# Minibinder substitutions against an RNA polymerase sigma subunit

The target is RNA polymerase subunit sigma from Erysipelotrichaceae.

Target sequence: MDLEEMYEQHARQVYLYLLSLSHDAALSEDLTQETFLKASVKIRGFRHESTLSSWLCTIARNQYFDFCRGKKRDPAGDGSLVLQGMDDPRDLRVFACLHKLPEPYREIVWLRVYGLLSFAEIAEIFCRSESWSRVMYHRGRCRLRELWEREWEEDCHD

Starting binder: RARERLRRIREELRPLWREQLREAAEELLFLIQTARRRRRGAGGDEEERERVEIEADDEFEAGLERMQRAADRAFQRQARAVRRRLRRR

Co-folded model of the target and the binder:
């Protein structure tokens, strides 16, 4: 599989995962490209026990943390959202709630829903059991719903 | 050079990235709005309730997963078309 085919098949998944970490659409596009460039070098020596999706997401996560170290930036971010091209107030509100979701819940919800990773694949990324990933996903959904309902109640009082 | 080839593909796919961001927001909102509300004041075992809720979520997840796989296949088809266009130069 050449670089461009690998990108075609997996870039959506990697992009959305990086977005969950960075909350920055432009940065996520840049890091997606860097992830696939690094993967193309590493793929020749990789005879792996993990899925390609899990492997790529692990590289992407490392790329993001390396970026943060180089910029002396907290990987959890600074609380801001940089979502270029998103103008709908409802969409911004949804992502604002997601931004308030603590880790590991935020990563796991994104990986499951948008990365389409199985709970076993998510467990590989976090070096945990499959059952752990199921429980964290469930709790993450519950917390996200609570955050959303709190924002709704605040709008009603305003 | 691989970097330049990917950069061209990324630039051609940028409208699709923005579409993916909007779709992600819509589907996340759908996930929030259709999630079961947790019942308050139930006198049962919280661990048993959590287990039941996780099991109930599986049917909902199957539907959401089908929608997301369709979106993923649509993206891949468009990305393949872009790749083929750029290779014909």
């Amino acid at each position: 599989m050449d670089l461009e085919e690998m990108y075609e098949q997996h870039a959506r998944q990697v992009y959305l995962y990086l977005l969950s970490l960075s909350h920055d659409a432009a940065l996520s596009e840049d890091l997606t490209q860097e992830t696939f460039l690094k993967a193309s070098v590493k793929i020749r020596g990789f005879r792996h026990e993990s899925t390609l999706s899990s492997w790529l997401c692990t590289i992407a996560r490392n790329q993001y943390f390396d970026f943060c170290r180089g910029k002396k930036r907290d990987p959890a971010g600074d609380g801001s959202l940089v979502l270029q091209g998103m103008d709908d107030p409802r969409d911004l509100r949804v992502f604002a709630c997601l931004h308030k979701l603590p880790e590991p819940y935020r990563e796991i919800v994104w990986l499951r829903v948008y990365g389409l990773l199985s709970f076993a694949e998510i467990a590989e990324i976090f070096c945990r059991s499959e059952s752990w990933s199921r429980v964290m996903y469930h709790r993450g959904r519950c917390r996200l719903r609570e955050l959303w309902e709190r924002e709704w109640e605040e709008d009603c009082h305003d | 050079r691989a970097r330049e080839r990917l950069r061209r593909i990324r630039e051609e796919l940028r409208p699709l990235w923005r579409e993916q961001l909007r779709e992600a927001a819509e589907e996340l909102l759908f996930l929030i709005q259709t999630a079961r509300r947790r019942r308050r004041g139930a006198g049962g075992d919280e661990e048993e309730r959590e287990r039941v809720e996780i099991e109930a979520d599986d049917e909902f997840e199957a539907g959401l997963e089908r929608m997301q796989r369709a979106a993923d296949r649509a993206f891949q088809r468009q990305a393949r078309a872009v790749r083929r266009r750029l290779r014909r130069r």

All structures and binding effects described here are computed predictions rather than measurements.

## Leucine at 17 and 32

With leucine in place of both Trp17 and Ile32, the binder is predicted to bind more tightly, and both substitutions carry forward. In the binder's first helix, Trp17 lies against target Ala11, Arg12, Tyr15 and Glu29, of which leucine keeps only Tyr15. Position 32 keeps target Trp148 but leaves Leu144. This reduced packing does not explain the gain.

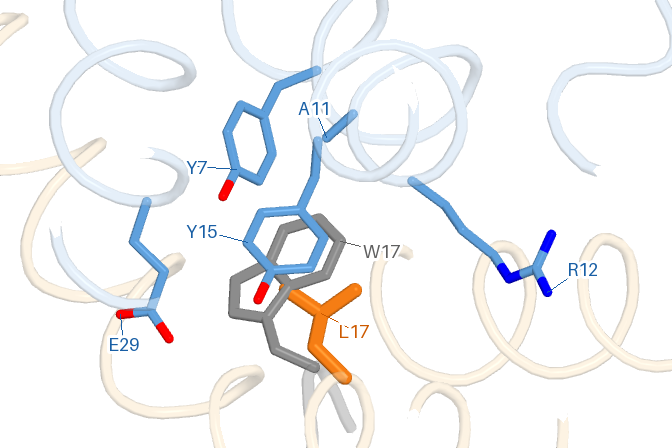
Leucine (orange) in place of binder Trp17 (gray), with target Ala11, Arg12, Tyr15 and Glu29 (blue). Only one of the repeated predictions is pictured each time, with dashes for its possible hydrogen bonds; the text follows the consensus of the predictions, so the two can differ.

## Isoleucine at 32, tyrosine at 83

It would seem that isoleucine in place of Leu32 and tyrosine in place of Arg83 leave predicted affinity far lower. Isoleucine adds packing on target Leu144 and Arg145, but tyrosine, on the binder's second helix, cannot keep the salt bridge to target Glu8. Binder Gln68 also loses target Arg12 and Tyr114. These losses may outweigh the added packing.

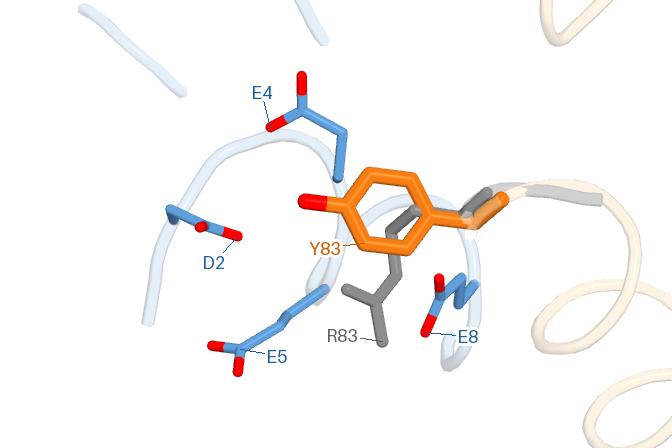
Tyrosine in place of binder Arg83, near target Glu4 and Glu8.

## Threonine at 10, arginine at 13

The design with threonine in place of Arg10 and arginine in place of Leu13 loses much of its predicted affinity and cannot be placed reliably on the target. Binder Arg10 forms salt bridges with target Glu29 and Asp30 and a hydrogen bond with Gln33, while binder Leu13 only grazes target Tyr7. Short, neutral threonine probably cannot sustain that network, though either substitution could be responsible.

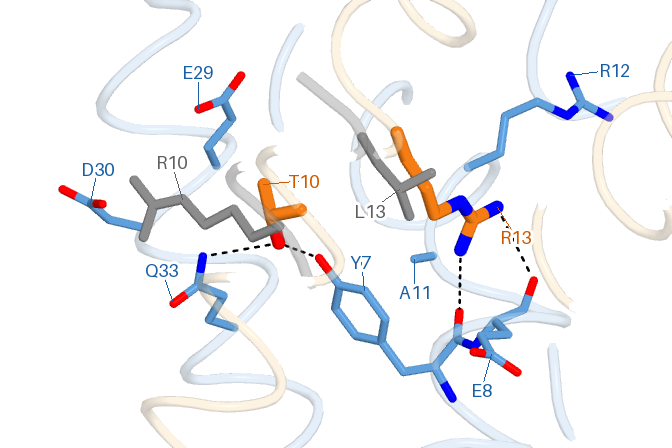
Threonine and arginine in place of binder Arg10 and Leu13, near target Tyr7, Glu29, Asp30 and Gln33.

## Phenylalanine at 64, methionine at 68

For phenylalanine in place of Leu64 and methionine in place of Gln68, computed affinity is sharply down. Position 64 still meets target Val113. Methionine keeps the packing on target Tyr114 and Leu116, but lacks the amide that hydrogen-bonds to Arg12, which may account for part of the drop.

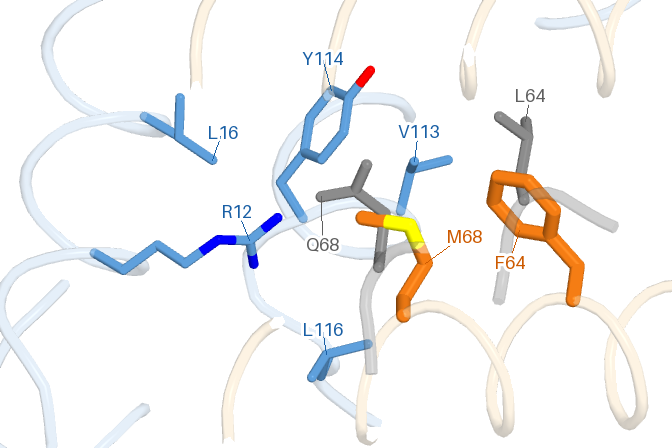
Phenylalanine and methionine in place of binder Leu64 and Gln68, near target Arg12, Val113, Tyr114 and Leu116.

## Alanine at 10, isoleucine at 36

With alanine in place of Arg10 and isoleucine in place of Arg36, the binder is predicted to bind about as tightly as the best design so far, and neither is kept. Alanine gives up the salt bridges to target Glu29 and Asp30, so their loss alone is unlikely to explain the earlier threonine design. Isoleucine rests against target Trp148 and Glu149, and binder Arg40 gains a bridge to that glutamate, perhaps compensating.

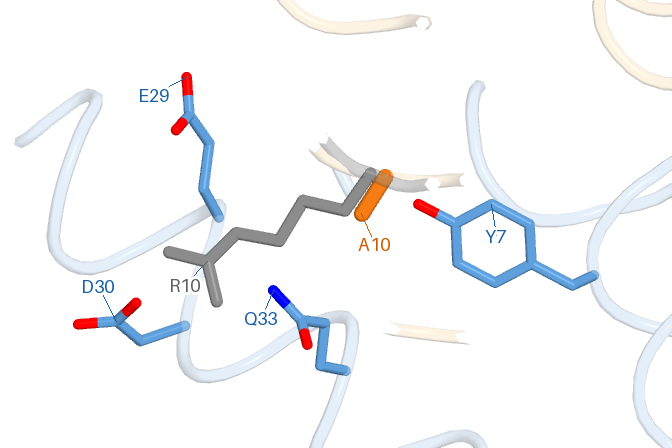
Alanine in place of binder Arg10, near target Glu29, Asp30 and Gln33.

## Alanine at 5, glutamate at 75

Alanine in place of Arg5 and glutamate in place of Phe75 seem to leave modelled affinity far lower, with no dependable bound arrangement. Alanine cannot form the salt bridge to target Glu4, and glutamate removes a ring lying against target Ala11 and Arg12. Trading that nonpolar cover for a negative charge near target Glu8 is a plausible cause.

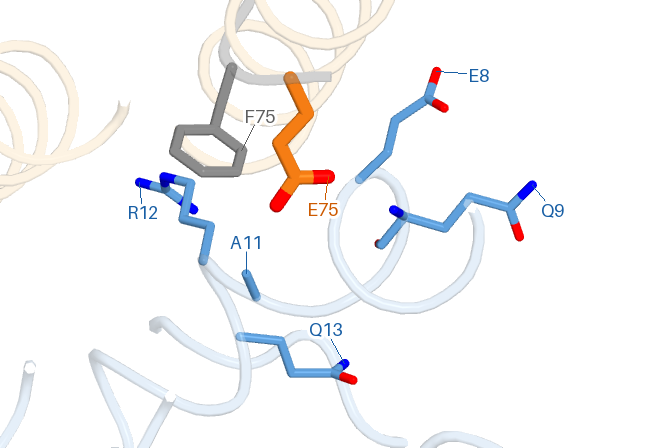
Glutamate in place of binder Phe75, overlaid on the earlier pose near target Glu8, Ala11 and Arg12.

## Asparagine at 5, aspartate at 65

The design with asparagine in place of Arg5 and aspartate in place of Glu65 roughly keeps its predicted affinity and is not adopted. A hydrogen bond replaces the salt bridge to target Glu4, and position 65 stays at the fringe of the interface. Binder position 5 apparently needs no charge, pointing toward position 75 as the previous design's problem.

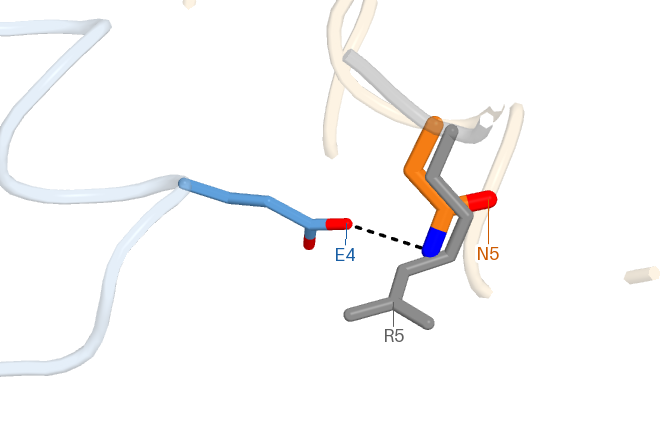
Asparagine in place of binder Arg5, beside target Glu4.

## Serine at 7, histidine at 83

For serine in place of Arg7 and histidine in place of Arg83, computed affinity is essentially flat, and neither carries forward. Serine turns a marginal contact with target Gln33 into a hydrogen bond. Histidine replaces the salt bridge to target Glu8 with a hydrogen bond that tyrosine does not make, so a polar link may suffice here.

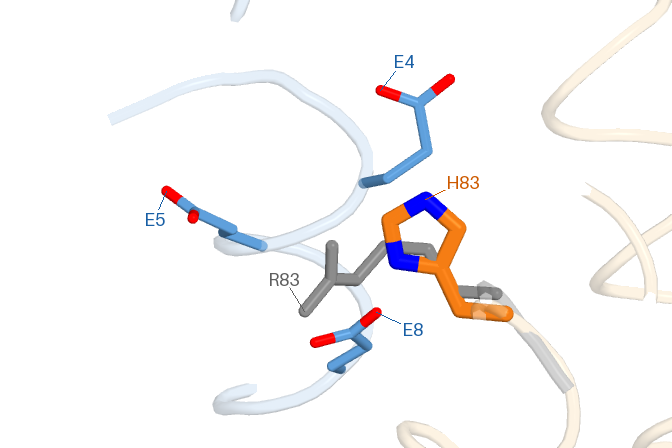
Histidine in place of binder Arg83, near target Glu4 and Glu8.

## Glycine at 25 and 28

With glycine in place of both Ala25 and Leu28, the binder is predicted to bind far less tightly, and its placement becomes uncertain. Binder Ala25 sits against target Asp91, and binder Leu28 against target Val94 and Leu98. Glycine removes those side chains and probably also loosens the middle of the first helix.

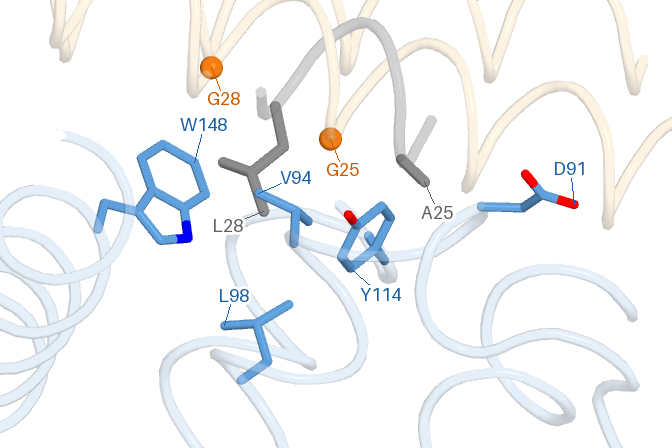
Glycines in place of binder Ala25 and Leu28, near target Asp91, Val94 and Leu98.

## Isoleucine at 6, glutamate at 76

It would seem that isoleucine in place of Leu6 and glutamate in place of Gln76 leave predicted affinity lower. Isoleucine, branched nearer the backbone, loses target Leu37 and touches Glu4 instead. Glutamate loses the hydrogen bond to the backbone of target Gln9, possibly because it lacks glutamine's donor group. Either change could contribute.

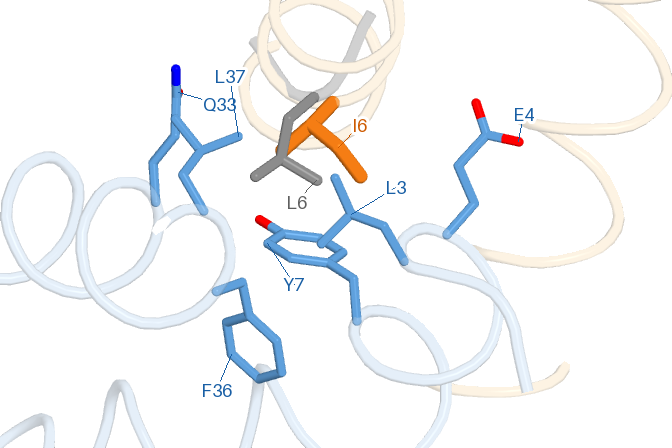
Isoleucine in place of binder Leu6, among target Leu3, Tyr7, Gln33 and Leu37.

## Tyrosine at 5, aspartate at 61

The design with tyrosine in place of Arg5 and aspartate in place of Glu61 gains predicted affinity and becomes the best design so far. Tyrosine leans on target Glu4 instead of forming a salt bridge. The shorter aspartate keeps the hydrogen bond to target Tyr137 and the bridge to Arg141, but loses Arg112. The contacts offer no clear reason for the improvement.

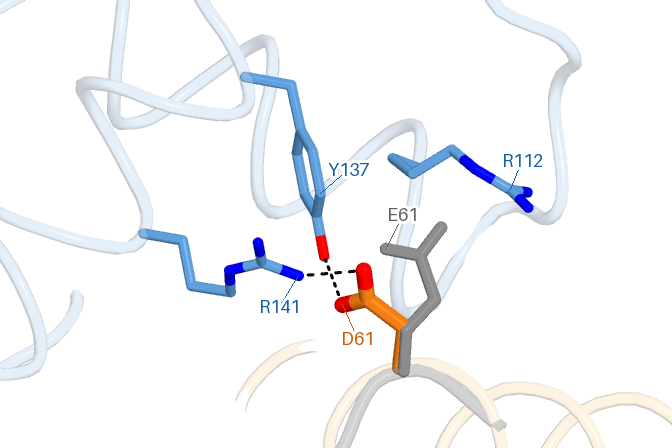
Aspartate in place of binder Glu61, near target Arg112, Tyr137 and Arg141.

## Methionine at 21, glutamine at 80

For methionine in place of Leu21 and glutamine in place of Arg80, computed affinity is about level, so neither is retained. Methionine, also nonpolar, keeps target Leu19 and Phe95 while exchanging Leu16 for Met86. Glutamine loses the salt bridge to target Glu8 but still lies against that residue.

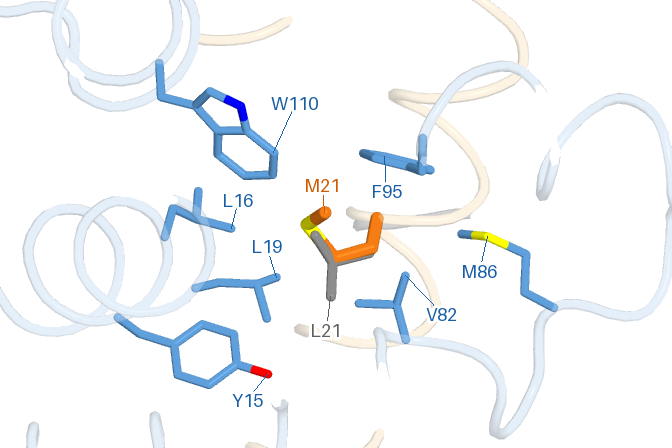
Methionine in place of binder Leu21, among target Leu16, Leu19, Met86 and Phe95.

## Lysine at 53, alanine at 80

With lysine in place of Glu53 and alanine in place of Arg80, the binder is expected to bind less tightly. Lysine loses the salt bridge to target Arg145 and may be repelled by it. Alanine hardly reaches target Glu8, forfeiting the packing that glutamine preserves. This design cannot separate the two effects.

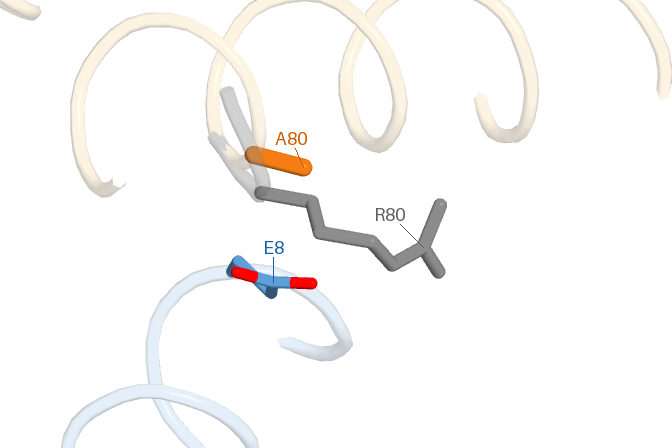
Alanine in place of binder Arg80, beside target Glu8.

## Phenylalanine at 6, tyrosine at 7

Phenylalanine in place of Leu6 and tyrosine in place of Arg7 seem to leave modelled affinity lower. Phenylalanine meets the same target residues as leucine, and position 7 still only brushes target Gln33. The rings may shift the fit, since binder Arg10 loses its hydrogen bond to the backbone of target Glu29, and binder Arg80 its bridge to target Glu8.

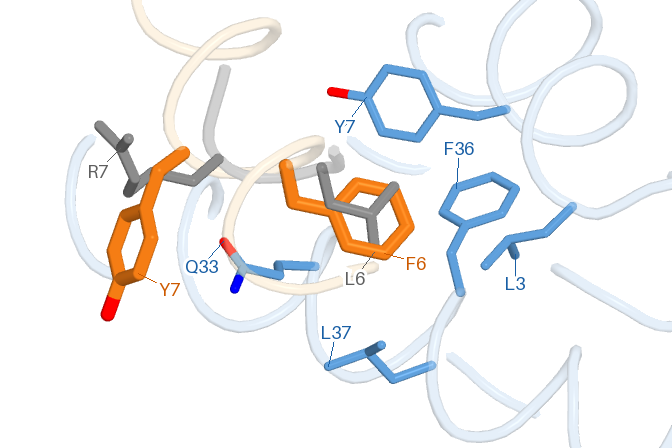
Phenylalanine and tyrosine in place of binder Leu6 and Arg7, near target Leu3, Tyr7, Gln33, Phe36 and Leu37.

## Alanine at 29, glutamine at 53

The design with alanine in place of Leu29 and glutamine in place of Glu53 gains predicted affinity, and both substitutions carry forward. Alanine keeps target Trp148 while leaving Arg90 and Val94, and glutamine gives up the bridge to target Arg145. The smaller alanine may let the helix settle closer, as binder Leu32 now reaches target Leu144, and binder Gln33 hydrogen-bonds to target Trp148 and touches Trp152. Neither substitution is tested alone.

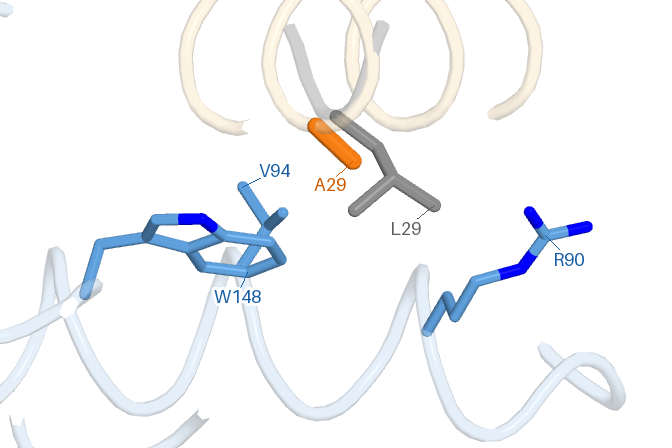
Alanine in place of binder Leu29, near target Arg90, Val94 and Trp148.

## Glutamate at 24, proline at 76

For glutamate in place of Ala24 and proline in place of Gln76, computed affinity is steeply down. Glutamate gains a salt bridge to target Arg12, but nearby binder Leu21 loses target Leu19 and Met86. Proline drops the hydrogen bond to the backbone of target Gln9 and probably distorts the binder's second helix.

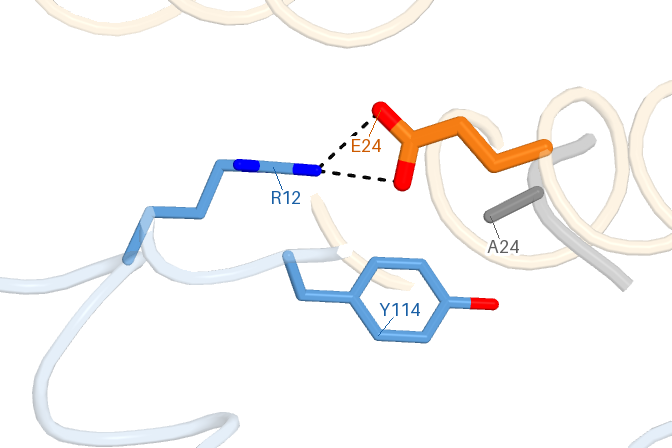
Glutamate in place of binder Ala24, near target Arg12 and Tyr114.

## Valine at 24, histidine at 68

With valine in place of Ala24 and histidine in place of Gln68, the binder is predicted to bind less tightly. Valine still touches target Tyr114, while histidine keeps the hydrogen bond to target Arg12 and adds one to the Val113 backbone. Binder Leu21, however, exchanges target Phe95 for Tyr114, so the added bulk may disturb neighboring packing.

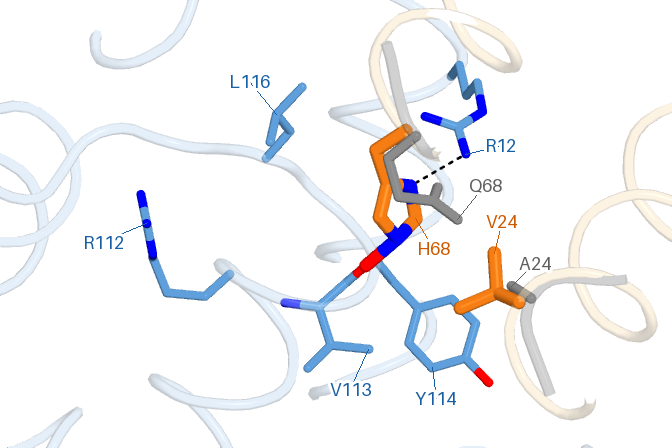
Valine and histidine in place of binder Ala24 and Gln68, near target Arg12, Val113 and Tyr114.

## The final design and what the predictions favor

The best design overall carries Tyr5, Leu17, Ala29, Leu32, Gln53 and Asp61. It is predicted to bind far better than the starting binder, with a confidently modelled interface.

Final binder: RAREYLRRIREELRPLLREQLREAAEELAFLLQTARRRRRGAGGDEEERERVQIEADDEFDAGLERMQRAADRAFQRQARAVRRRLRRR

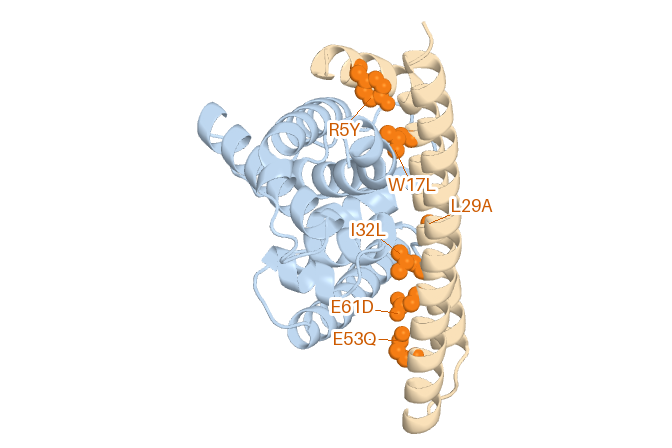
The final complex, with the target pale blue, the binder pale orange and substituted side chains as orange spheres.

Because substitutions come in pairs, preferences at single positions are inferences. On the binder's first helix, the predictions favor moderately sized nonpolar side chains: leucine at 6 against target Leu3, Tyr7 and Leu37, leucine or methionine at 21 against target Leu19 and Phe95, and leucine at 28 against target Val94 and Leu98. They also favor leucine at 17 and 32, and small alanines at 24, 25 and 29.

On the second helix, they favor aspartate at 61 for target Tyr137 and Arg141, glutamines at 68 and 76 to hydrogen-bond with target Arg12 and Gln9, and phenylalanine at 75 over target Ala11 and Arg12. Binder positions 80 and 83 suit positive or polar side chains that reach target Glu8, and position 53 suits neutral glutamine.

The predictions disfavor designs with glycine or proline within the helices, extra bulk at 6 or 24, negative charge at 75 or 76, or lysine at 53. Fit appears to matter more than additional salt bridges, since every improved design gives one up.